Researcher: Which two sequences are we discussing?

Modeller: The target is a MaoC family dehydratase, possibly only one domain of it, and the starting binder is a 94-residue minibinder.

Target sequence: MNLKVGDTFSKSREVTDELVEKFAEVSGDYNPIHLDDEFAKNTRFGKRIAHGMLGGAFISAVLGYELSVRKIVYLSQTMKFVAPVFIGDTVTAKATVANIREDKPIVTVETVCENQNGEMLIKGEAVLMMLE

Starting binder sequence: GEEELMRRARKAFVRLMVLAAGRSGDQKKAKAFLNDKDAVDLIILYVERSSPSKQQILFQHMTDGIANAEREGLDPKLIALMKKIREKMRRIMQ

Predicted structure:
């Protein structure tokens, strides 16, 4: 096991129109707030927002691919969606190891998403089990 | 080119799924779709060029879209067209 408390992993992705369309296709979430400019213009956001769970998928990618360990499985993930993601934003997902249990292969990870201006978009916590 | 055509084809499928979600509520957009002679051809093209596994996903989305459109009482002409498209998709997938 190569992880230590305080280890940090991150990845940035630009949220493009194409990415949002592909996420709608994969998830089945075709809500017009993500996909229809005229609909979104008439919401309190004023323009289209990305799926909140797209940010969750970016967190998953950091944990599954950017983390120094590949043999892991999710036990839980909490997420609070604190600000919208707009088309054209660059989202950075960051994972920081908060705790590693001594008695079991269980790791607690602080997980956040921030935009290009450093604004918090998602905050939460992942609990992972490390496999052999 | 081919990339642009496939982008247009995907957008046509997305457009129909958004209408089926009932969230647009825009009768004008439904009527525009019904009058767009290229839209159906683009949707069929998208399905034809998709892998078998993606075709199954798109078929499920069309089925779910039809169910929502019926539940929400959307334009009967739109619902009828969606069912016709789904039948064409079924033939492609055989």
């Amino acid at each position: 096991m190569n992880l230590k408390v305080g280890d940090t992993f991150s990845k940035s992705r630009e949220v493009t129109d194409e990415l949002v369309e592909k996420f709608a296709e994969v998830s089945g979430d075709y809500n017009p707030i993500h996909l229809d400019d005229e609909f979104a213009k008439n919401t309190r956001f004023g323009k289209r927002i990305a799926h909140g769970m797209l940010g969750g998928a970016f967190i998953s990618a950091v944990l599954g691919y950017e983390l120094s360990v590949r043999k892991i499985v999710y036990l839980s993930q909490t997420m609070k969606f604190v600000a919208p993601v707009f088309i054209g934003d660059t989202v950075t997902a960051k994972a920081t190891v908060a705790n590693i249990r001594e008695d079991k292969p269980i790791v607690t990870v602080e997980t956040v998403c921030e935009n290009q201006n450093g604004e918090m978009l998602i905050k939460g916590e992942a609990v992972l089990m490390m496999l052999e | 080119g081919e990339e642009e055509l496939m982008r247009r084809a995907r957008k046509a499928f997305v457009r129909l799924m958004v209408l089926a979600a009932g969230r647009s509520g825009d009768q004008k957009k439904a009527k525009a779709f019904l009058n767009d002679k290229d839209a159906v051809d683009l949707i069929i093209l998208y399905v034809e060029r998709s892998s078998p596994s993606k075709q199954q996903i798109l078929f499920q989305h069309m089925t779910d879209g039809i169910a929502n459109a019926e539940r929400e009482g959307l334009d009967p002409k739109l619902i009828a067209l969606m069912k016709k498209i789904r039948e064409k998709m079924r033939r492609i997938m055989q």

Researcher: What does the site look like, and where does the binder touch it?

Modeller: The target's surface here is strongly acidic. Asp17, Glu18, Glu21, Glu25 and Glu38 lie on helices and Asp36 in a loop, with a less polar patch formed by Tyr30, Pro32, Leu35 and Phe39. The binder's helix 1 does much of the work. Its Arg10 and Lys11 form salt bridges with the acids, while Val14, Met17 and Val18 cover Glu21, Tyr30, Pro32 and Leu35. Lys29 on helix 2 pairs with target Asp36. Tyr46 on helix 3 and Lys54, Leu58 and His61 on helix 4 gather around target Glu25. The structures are computed, and so is every effect we discuss, by comparing how a structure prediction model scores each interface; nothing here is a laboratory measurement.

Researcher: Start with R10F + S24Q. One swap is on helix 1, the other in the loop after it. What happens?

Modeller: The R10F + S24Q mutant is a poorer predicted binder than the starting design, which stays the current lead. Arg10 had salt bridges to target Glu18 and Glu21. Ser24 only grazed Pro32, Asp36 and Phe39. The model places neither new side chain with confidence, so the contacts say little about Gln24. Phe10 has no charge to offer the two acids, which probably hurts.

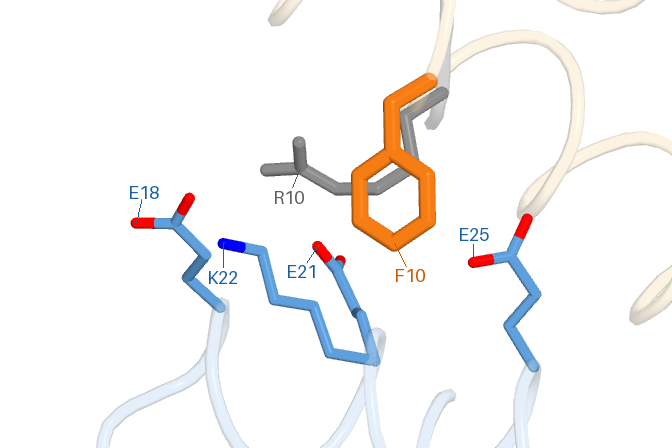
R10F in close-up, with the old side chain in gray, the new one in orange and target residues Glu18, Glu21, Lys22 and Glu25 in blue. Here and below, any dashes link polar atoms that lie close in one sampled model; the description keeps to bonds found in a majority of the models.

Researcher: Next, K29R + K54E. One swap keeps its positive charge and the other reverses it. How does the pair fare?

Modeller: With K29R + K54E the modelled interaction gets weaker, and the current lead is unchanged. Arg29 does what Lys29 did, pairing with target Asp36 and lying against Glu38. At position 54, a salt bridge to target Glu25 disappears and Glu54 finds no lasting partner. A negative side chain near an acidic residue is a likely cause, although the swaps were only modelled together.

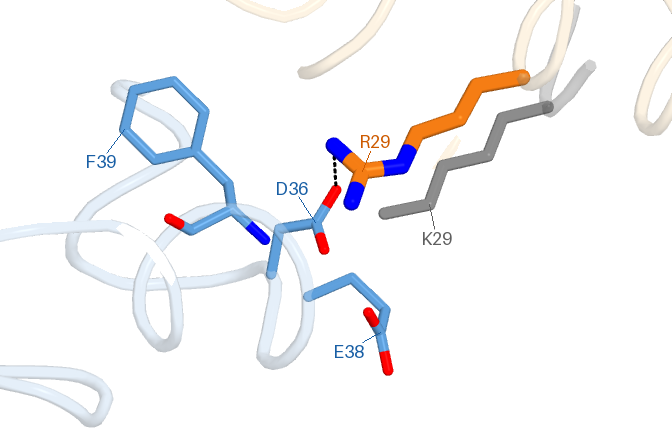
K29R in close-up, with target residues Asp36, Glu38 and Phe39.

Researcher: What about K11L + K29E, on helices 1 and 2?

Modeller: K11L + K29E is a far poorer predicted binder, so the lead holds. Lys11 had bridged target Asp17 and Glu21, and Lys29 had bridged Asp36. Neither replacement gets a dependable position in the model. Between them the swaps remove two positive charges and add a negative one opposite an acidic surface, which plausibly explains the size of the drop.

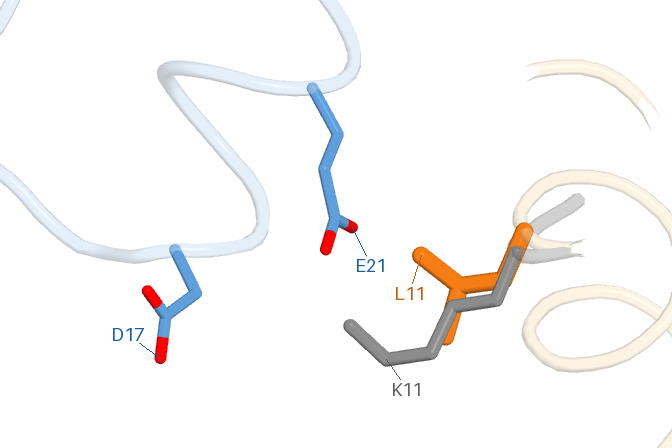
K11L in close-up, with target residues Asp17 and Glu21.

Researcher: R10K + M17L looks gentler, since both swaps keep the general character of the side chain. Does it help?

Modeller: The modelled interaction weakens with R10K + M17L, and the starting design remains the lead. Lys10 keeps the salt bridge to target Glu21 but loses Glu18 altogether. Leu17 still covers Tyr30, as Met17 did. Nearby, binder Ala21 now touches Tyr30, while Val14 loses Glu21 and Tyr46 loses its packing on Glu25. Positive charge alone may not replace Arg10's fuller hold on the two acids.

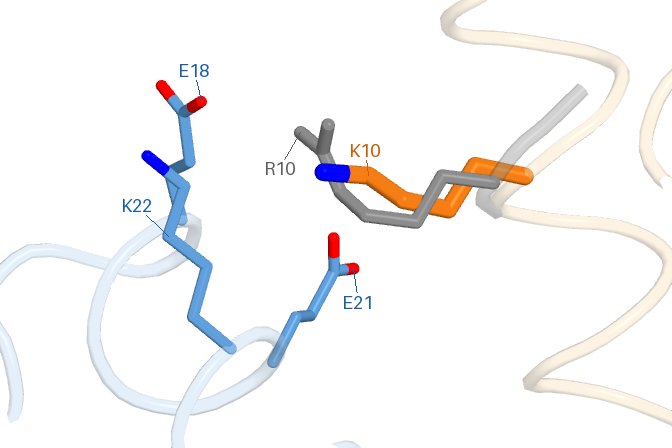
R10K in close-up, with target residues Glu18, Glu21 and Lys22.

Researcher: Now V18M + L58E, a longer nonpolar side chain on helix 1 and a new acid on helix 4.

Modeller: That mutant is also a poorer predicted binder than the current lead. Met18 keeps Val18's contacts with target Pro32 and Leu35 and adds Asp36. Leu58 had rested against target Glu25, and Glu58 now puts a like charge beside it. That repulsion is the likelier problem, though the pair cannot prove it. Arg10 and Lys11 also lose some of their contacts with the acids.

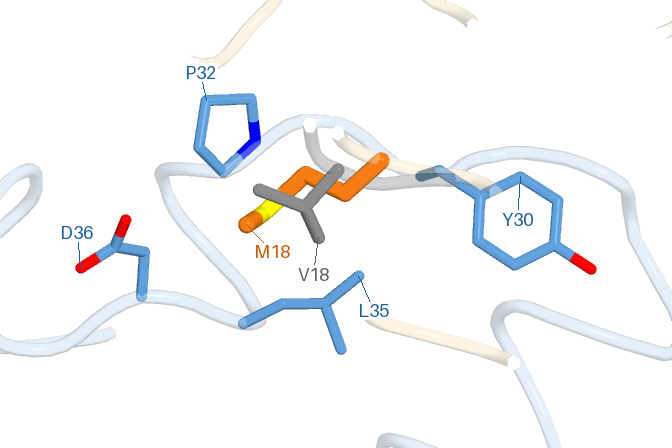
V18M in close-up, with target residues Tyr30, Pro32, Leu35 and Asp36.

Researcher: And V14L + K29Q?

Modeller: V14L + K29Q gives a weaker modelled interaction, and the lead does not change. Leu14 keeps target Glu21 and Leu35 and gains Tyr30. Gln29 exchanges the salt bridge to Asp36 for a hydrogen bond and no longer touches Glu38. Arg10 lets go of Glu18 as well. Losing the charge at position 29 may cost more than the extra contact at 14 returns.

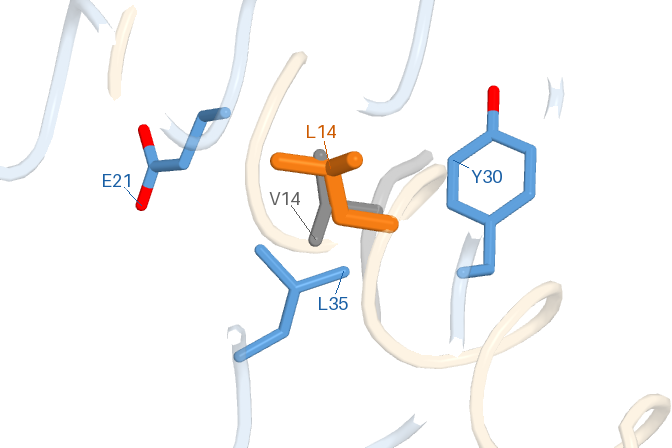
V14L in close-up, with target residues Glu21, Tyr30 and Leu35.

Researcher: V18F + K29A puts an aromatic ring on helix 1 and trims helix 2. What is the result?

Modeller: V18F + K29A is a poorer predicted binder, and the starting design still leads. Val18 had sat on target Pro32 and Leu35, and Lys29 had paired with Asp36. The model is unsure where either new side chain goes. Ala29 certainly cannot form a salt bridge, which is a reasonable explanation for part of the loss.

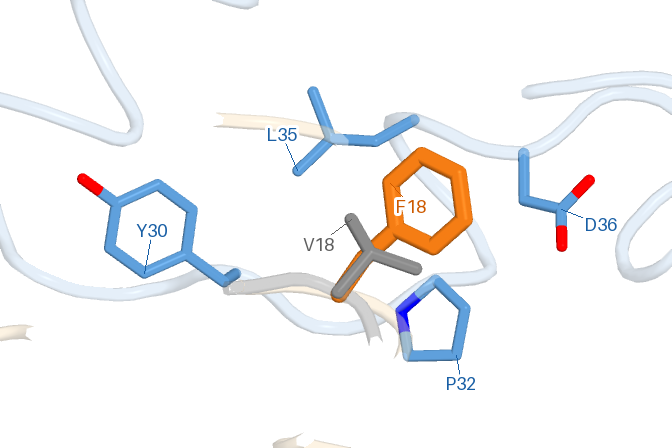
V18F in close-up, with target residues Tyr30, Pro32, Leu35 and Asp36.

Researcher: Then A21T + I44L, with one swap near the end of helix 1 and the other on helix 3.

Modeller: A21T + I44L strengthens the modelled interaction and becomes the current lead. Ala21 had made only marginal contact with target Tyr30, whereas Thr21 packs against it. Position 44 has no steady contact with the target before or after, so the interface does not show what Leu44 contributes. Thr21's larger side chain probably helps by reaching the tyrosine, even though Lys11 gives up its packing on Glu21.

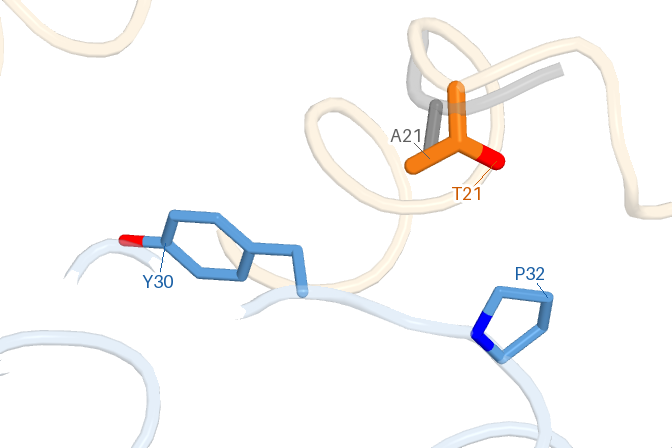
A21T in close-up, with target residues Tyr30 and Pro32.

Researcher: On that new lead, what does V14I + S24I do?

Modeller: V14I + S24I is a better predicted binder again, so both swaps are carried forward. Ile14 holds the same target residues as Val14, Glu21 and Leu35. The clearer change is at 24, where Ser24 had only brushed the target and Ile24 packs on Pro32 and Phe39. A nonpolar side chain suits that patch. Lys29 also gains Glu38, while Lys54 and Leu58 lose their packing on Glu25.

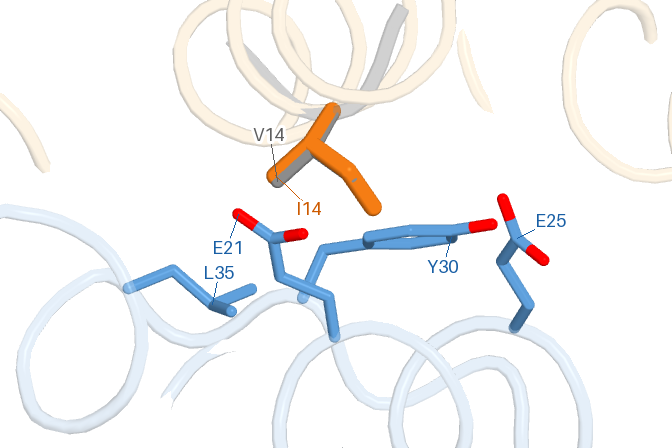
V14I in close-up, with target residues Glu21, Glu25, Tyr30 and Leu35.

Researcher: R23K + H61N comes next, in the loop and on helix 4.

Modeller: The modelled interaction gets stronger with R23K + H61N, and this mutant takes over as the lead. Lys23 stays on target Pro32 and adds Asn31. His61 had packed on Glu25 and Tyr30 and hydrogen-bonded to Tyr30. Asn61 keeps both Tyr30 contacts and adds a hydrogen bond to the backbone of Glu25. A compact polar side chain seems to suit this spot, though Lys23 may share the credit. Leu58 also regains Glu25.

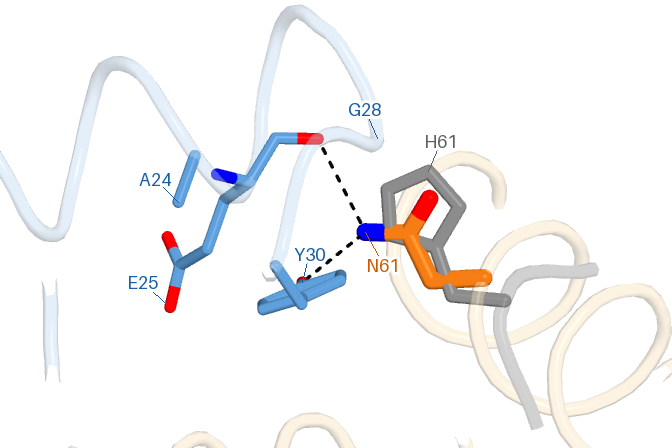
H61N in close-up, with target residues Ala24, Glu25, Gly28 and Tyr30.

Researcher: Does K11V + I14Y, two swaps on helix 1, improve on it?

Modeller: No, K11V + I14Y is a far poorer predicted binder than the current lead. Lys11's salt bridges to target Asp17 and Glu21 vanish, leaving Val11 just grazing Glu21. Tyr14 keeps Glu21 and Tyr30 but loses Leu35. Binder Lys29 also drops its contacts with Asp36 and Glu38. The missing charge at position 11 is a probable contributor, but the mutant does not separate it from the new tyrosine.

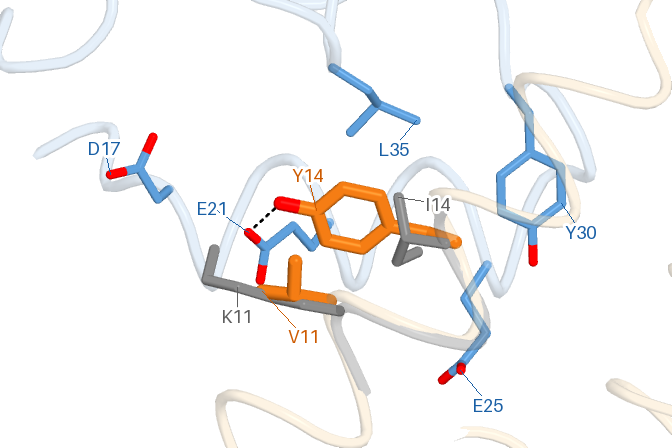
K11V and I14Y in close-up, with target residues Asp17, Glu21, Glu25, Tyr30 and Leu35.

Researcher: How about R10D + F13W, also on helix 1?

Modeller: R10D + F13W makes the modelled interaction much weaker, and the lead stays put. Arg10 had packed on target Glu18 and bridged Glu21. Asp10 instead brings a negative charge close to Glu21 and Glu25, and repulsion there is the natural suspect. Trp13 does gain a hydrogen bond to Tyr30, where Phe13 made only light contact, but that does not rescue the pair.

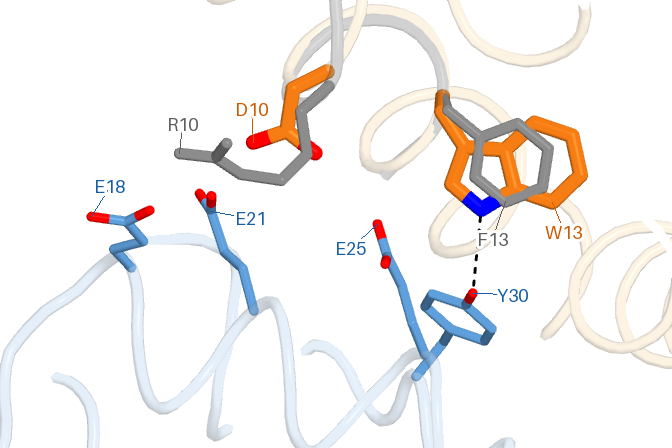
R10D and F13W in close-up, with target residues Glu18, Glu21, Glu25 and Tyr30.

Researcher: And K29Y + N61R?

Modeller: K29Y + N61R is a much poorer predicted binder. Lys29 had salt bridges to target Asp36 and Glu38, and Tyr29 barely meets Glu38. Arg61 still hydrogen-bonds to the backbone of Glu25, adds that of Val26, and packs on Gly28 and Tyr30, but it loses Asn61's hydrogen bond to Tyr30. The lost charge at 29 likely matters; how much Arg61 adds to the damage is unclear.

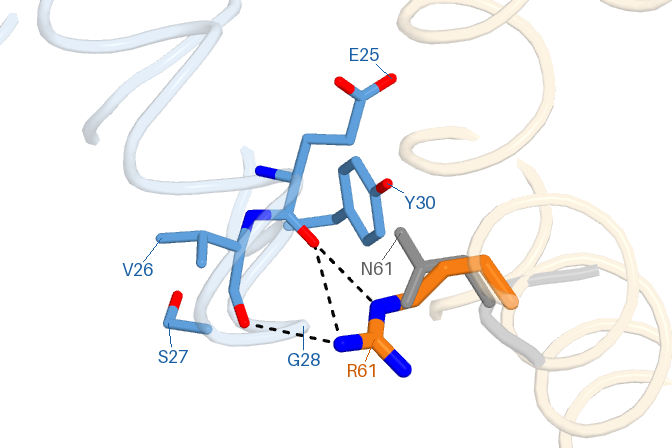
N61R in close-up, with target residues Glu25, Val26, Ser27, Gly28 and Tyr30.

Researcher: R10E + V18D puts two acids on helix 1. What do the predictions say?

Modeller: The modelled interaction becomes far weaker with R10E + V18D, so the lead remains as it was. Arg10's contacts with target Glu18 and Glu21 and Val18's cover over Pro32 and Leu35 are no longer reliably modelled, and neither new side chain has a trustworthy position. Adding two negative charges opposite an acidic surface is a plausible reason.

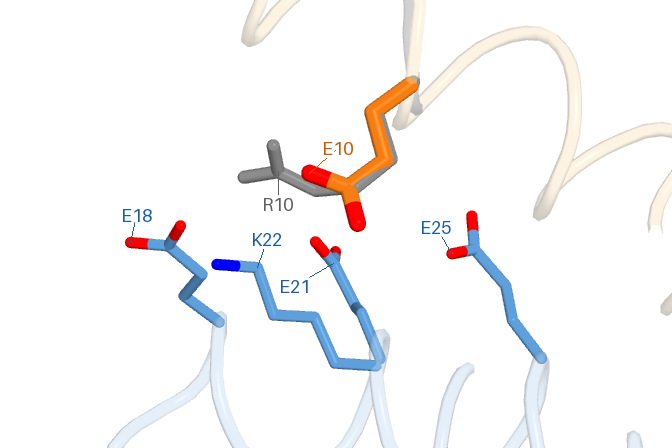
R10E in close-up, with the mutant laid onto the earlier design's pose and target residues Glu18, Glu21, Lys22 and Glu25.

Researcher: What about I14V + K29R, where both swaps are mild?

Modeller: I14V + K29R is about level with the current lead as a predicted binder, so it is not carried forward. Val14 gives up target Tyr30 but keeps Glu21 and Leu35. Arg29 keeps the salt bridges to Asp36 and Glu38, though not the packing on Glu38. Binder Lys54 and Ile57 now pack on Glu25. Each swap preserves the side chain's basic chemistry, which may be why so little changes.

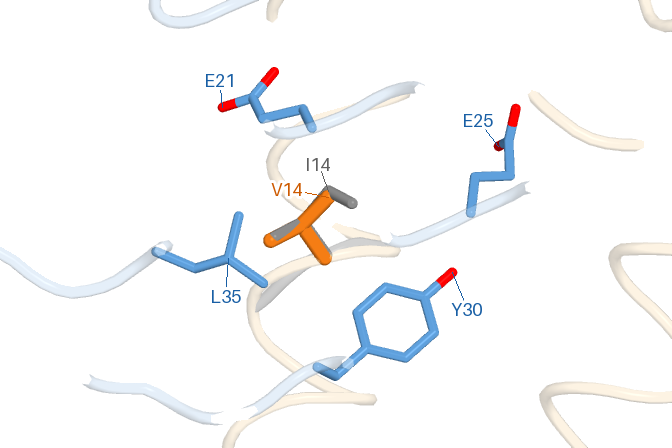
I14V in close-up, with target residues Glu21, Glu25, Tyr30 and Leu35.

Researcher: And R10L + I14L?

Modeller: R10L + I14L is a poorer predicted binder than the lead. Leu10 just skims target Glu21 and Glu25 where Arg10 had a salt bridge and packed on Glu18. Leu14 keeps Glu21 and Tyr30 but loses Leu35. Binder Arg7 forms a new salt bridge with Glu21, yet this does not make up the difference. An uncharged side chain at 10 is again poorly matched to the acids.

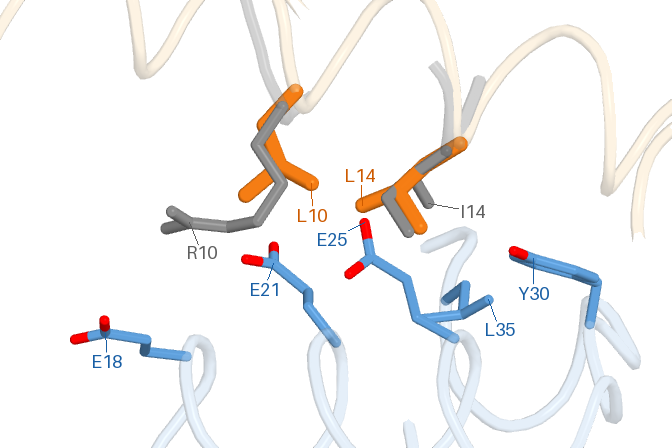
R10L and I14L in close-up, with target residues Glu18, Glu21, Glu25, Tyr30 and Leu35.

Researcher: K11Q + N61Q keeps both positions polar. Is that enough?

Modeller: It is not; the modelled interaction is far weaker, and the lead stands. Gln11 keeps a hydrogen bond to target Glu21 but loses both salt bridges, including the one to Asp17. Gln61 shows the same contacts as Asn61, to Glu25's backbone and to Tyr30. Lost charge at 11 is the more visible change, but the contacts do not fully explain so large a drop.

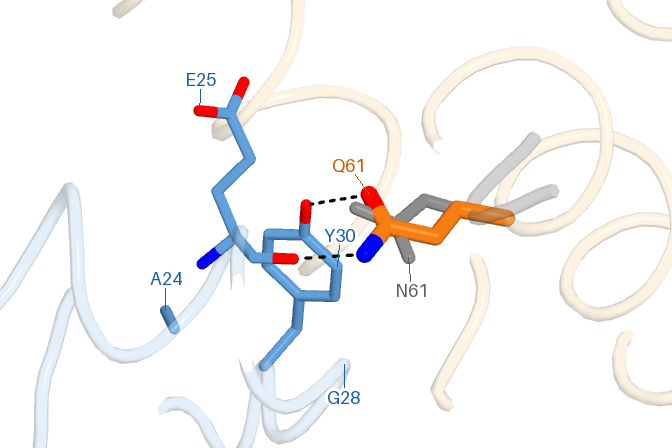
N61Q in close-up, with target residues Ala24, Glu25, Gly28 and Tyr30.

Researcher: So which design comes out on top?

Modeller: The best is the R23K + H61N mutant, which also carries A21T, I44L, V14I and S24I. It is a far better predicted binder than the starting design, and its modelled interface is confident. Whether it binds in reality is unknown.

Final binder sequence: GEEELMRRARKAFIRLMVLATGKIGDQKKAKAFLNDKDAVDLILLYVERSSPSKQQILFQNMTDGIANAEREGLDPKLIALMKKIREKMRRIMQ

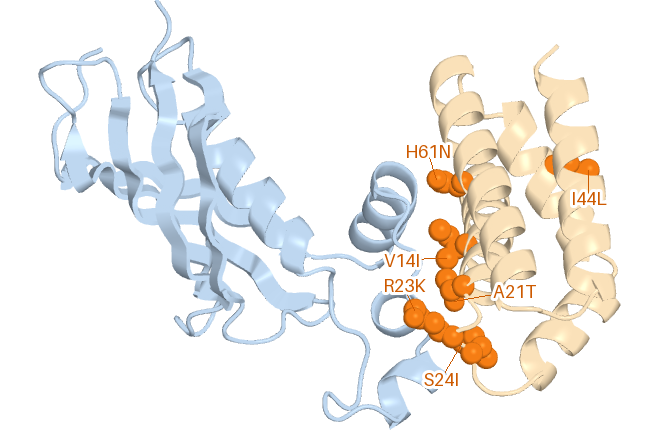
The whole final complex, with the target in pale blue, the binder in pale orange and the side chains that differ from the start as orange spheres.

Researcher: What does this target want from a binder?

Modeller: The predictions favor positive charge facing the acids. Arg10 serves Glu18 and Glu21, and all five replacements there, even lysine, came in weaker mutants. Lys11 answers Asp17 and Glu21; leucine, valine and glutamine all appeared in much weaker ones. Position 29 needs a positive side chain for Asp36 and Glu38, and arginine looks tolerable because I14V + K29R held level. Lys54 pairs with Glu25, and its one reversal to glutamate came in a weaker mutant.

Between those charges, the less polar patch favors fitted nonpolar side chains. Position 14 accepts isoleucine or valine, while leucine and tyrosine came only in weaker mutants. Val18 suits Pro32 and Leu35 better than anything tried in its place, and Ile24 suits Pro32 and Phe39. Thr21 covers Tyr30, and Asn61 adds hydrogen bonds to Tyr30 and the backbone of Glu25.

The main thing to avoid is an acid facing this surface, whether at 10, 29, 54 or 58. Losing the charge at 10, 11 or 29 also looks costly. Extra contacts are no guarantee either, as Leu14 and Arg61 show. Because every mutant combined two swaps, these are well-supported tendencies in the predictions rather than isolated effects.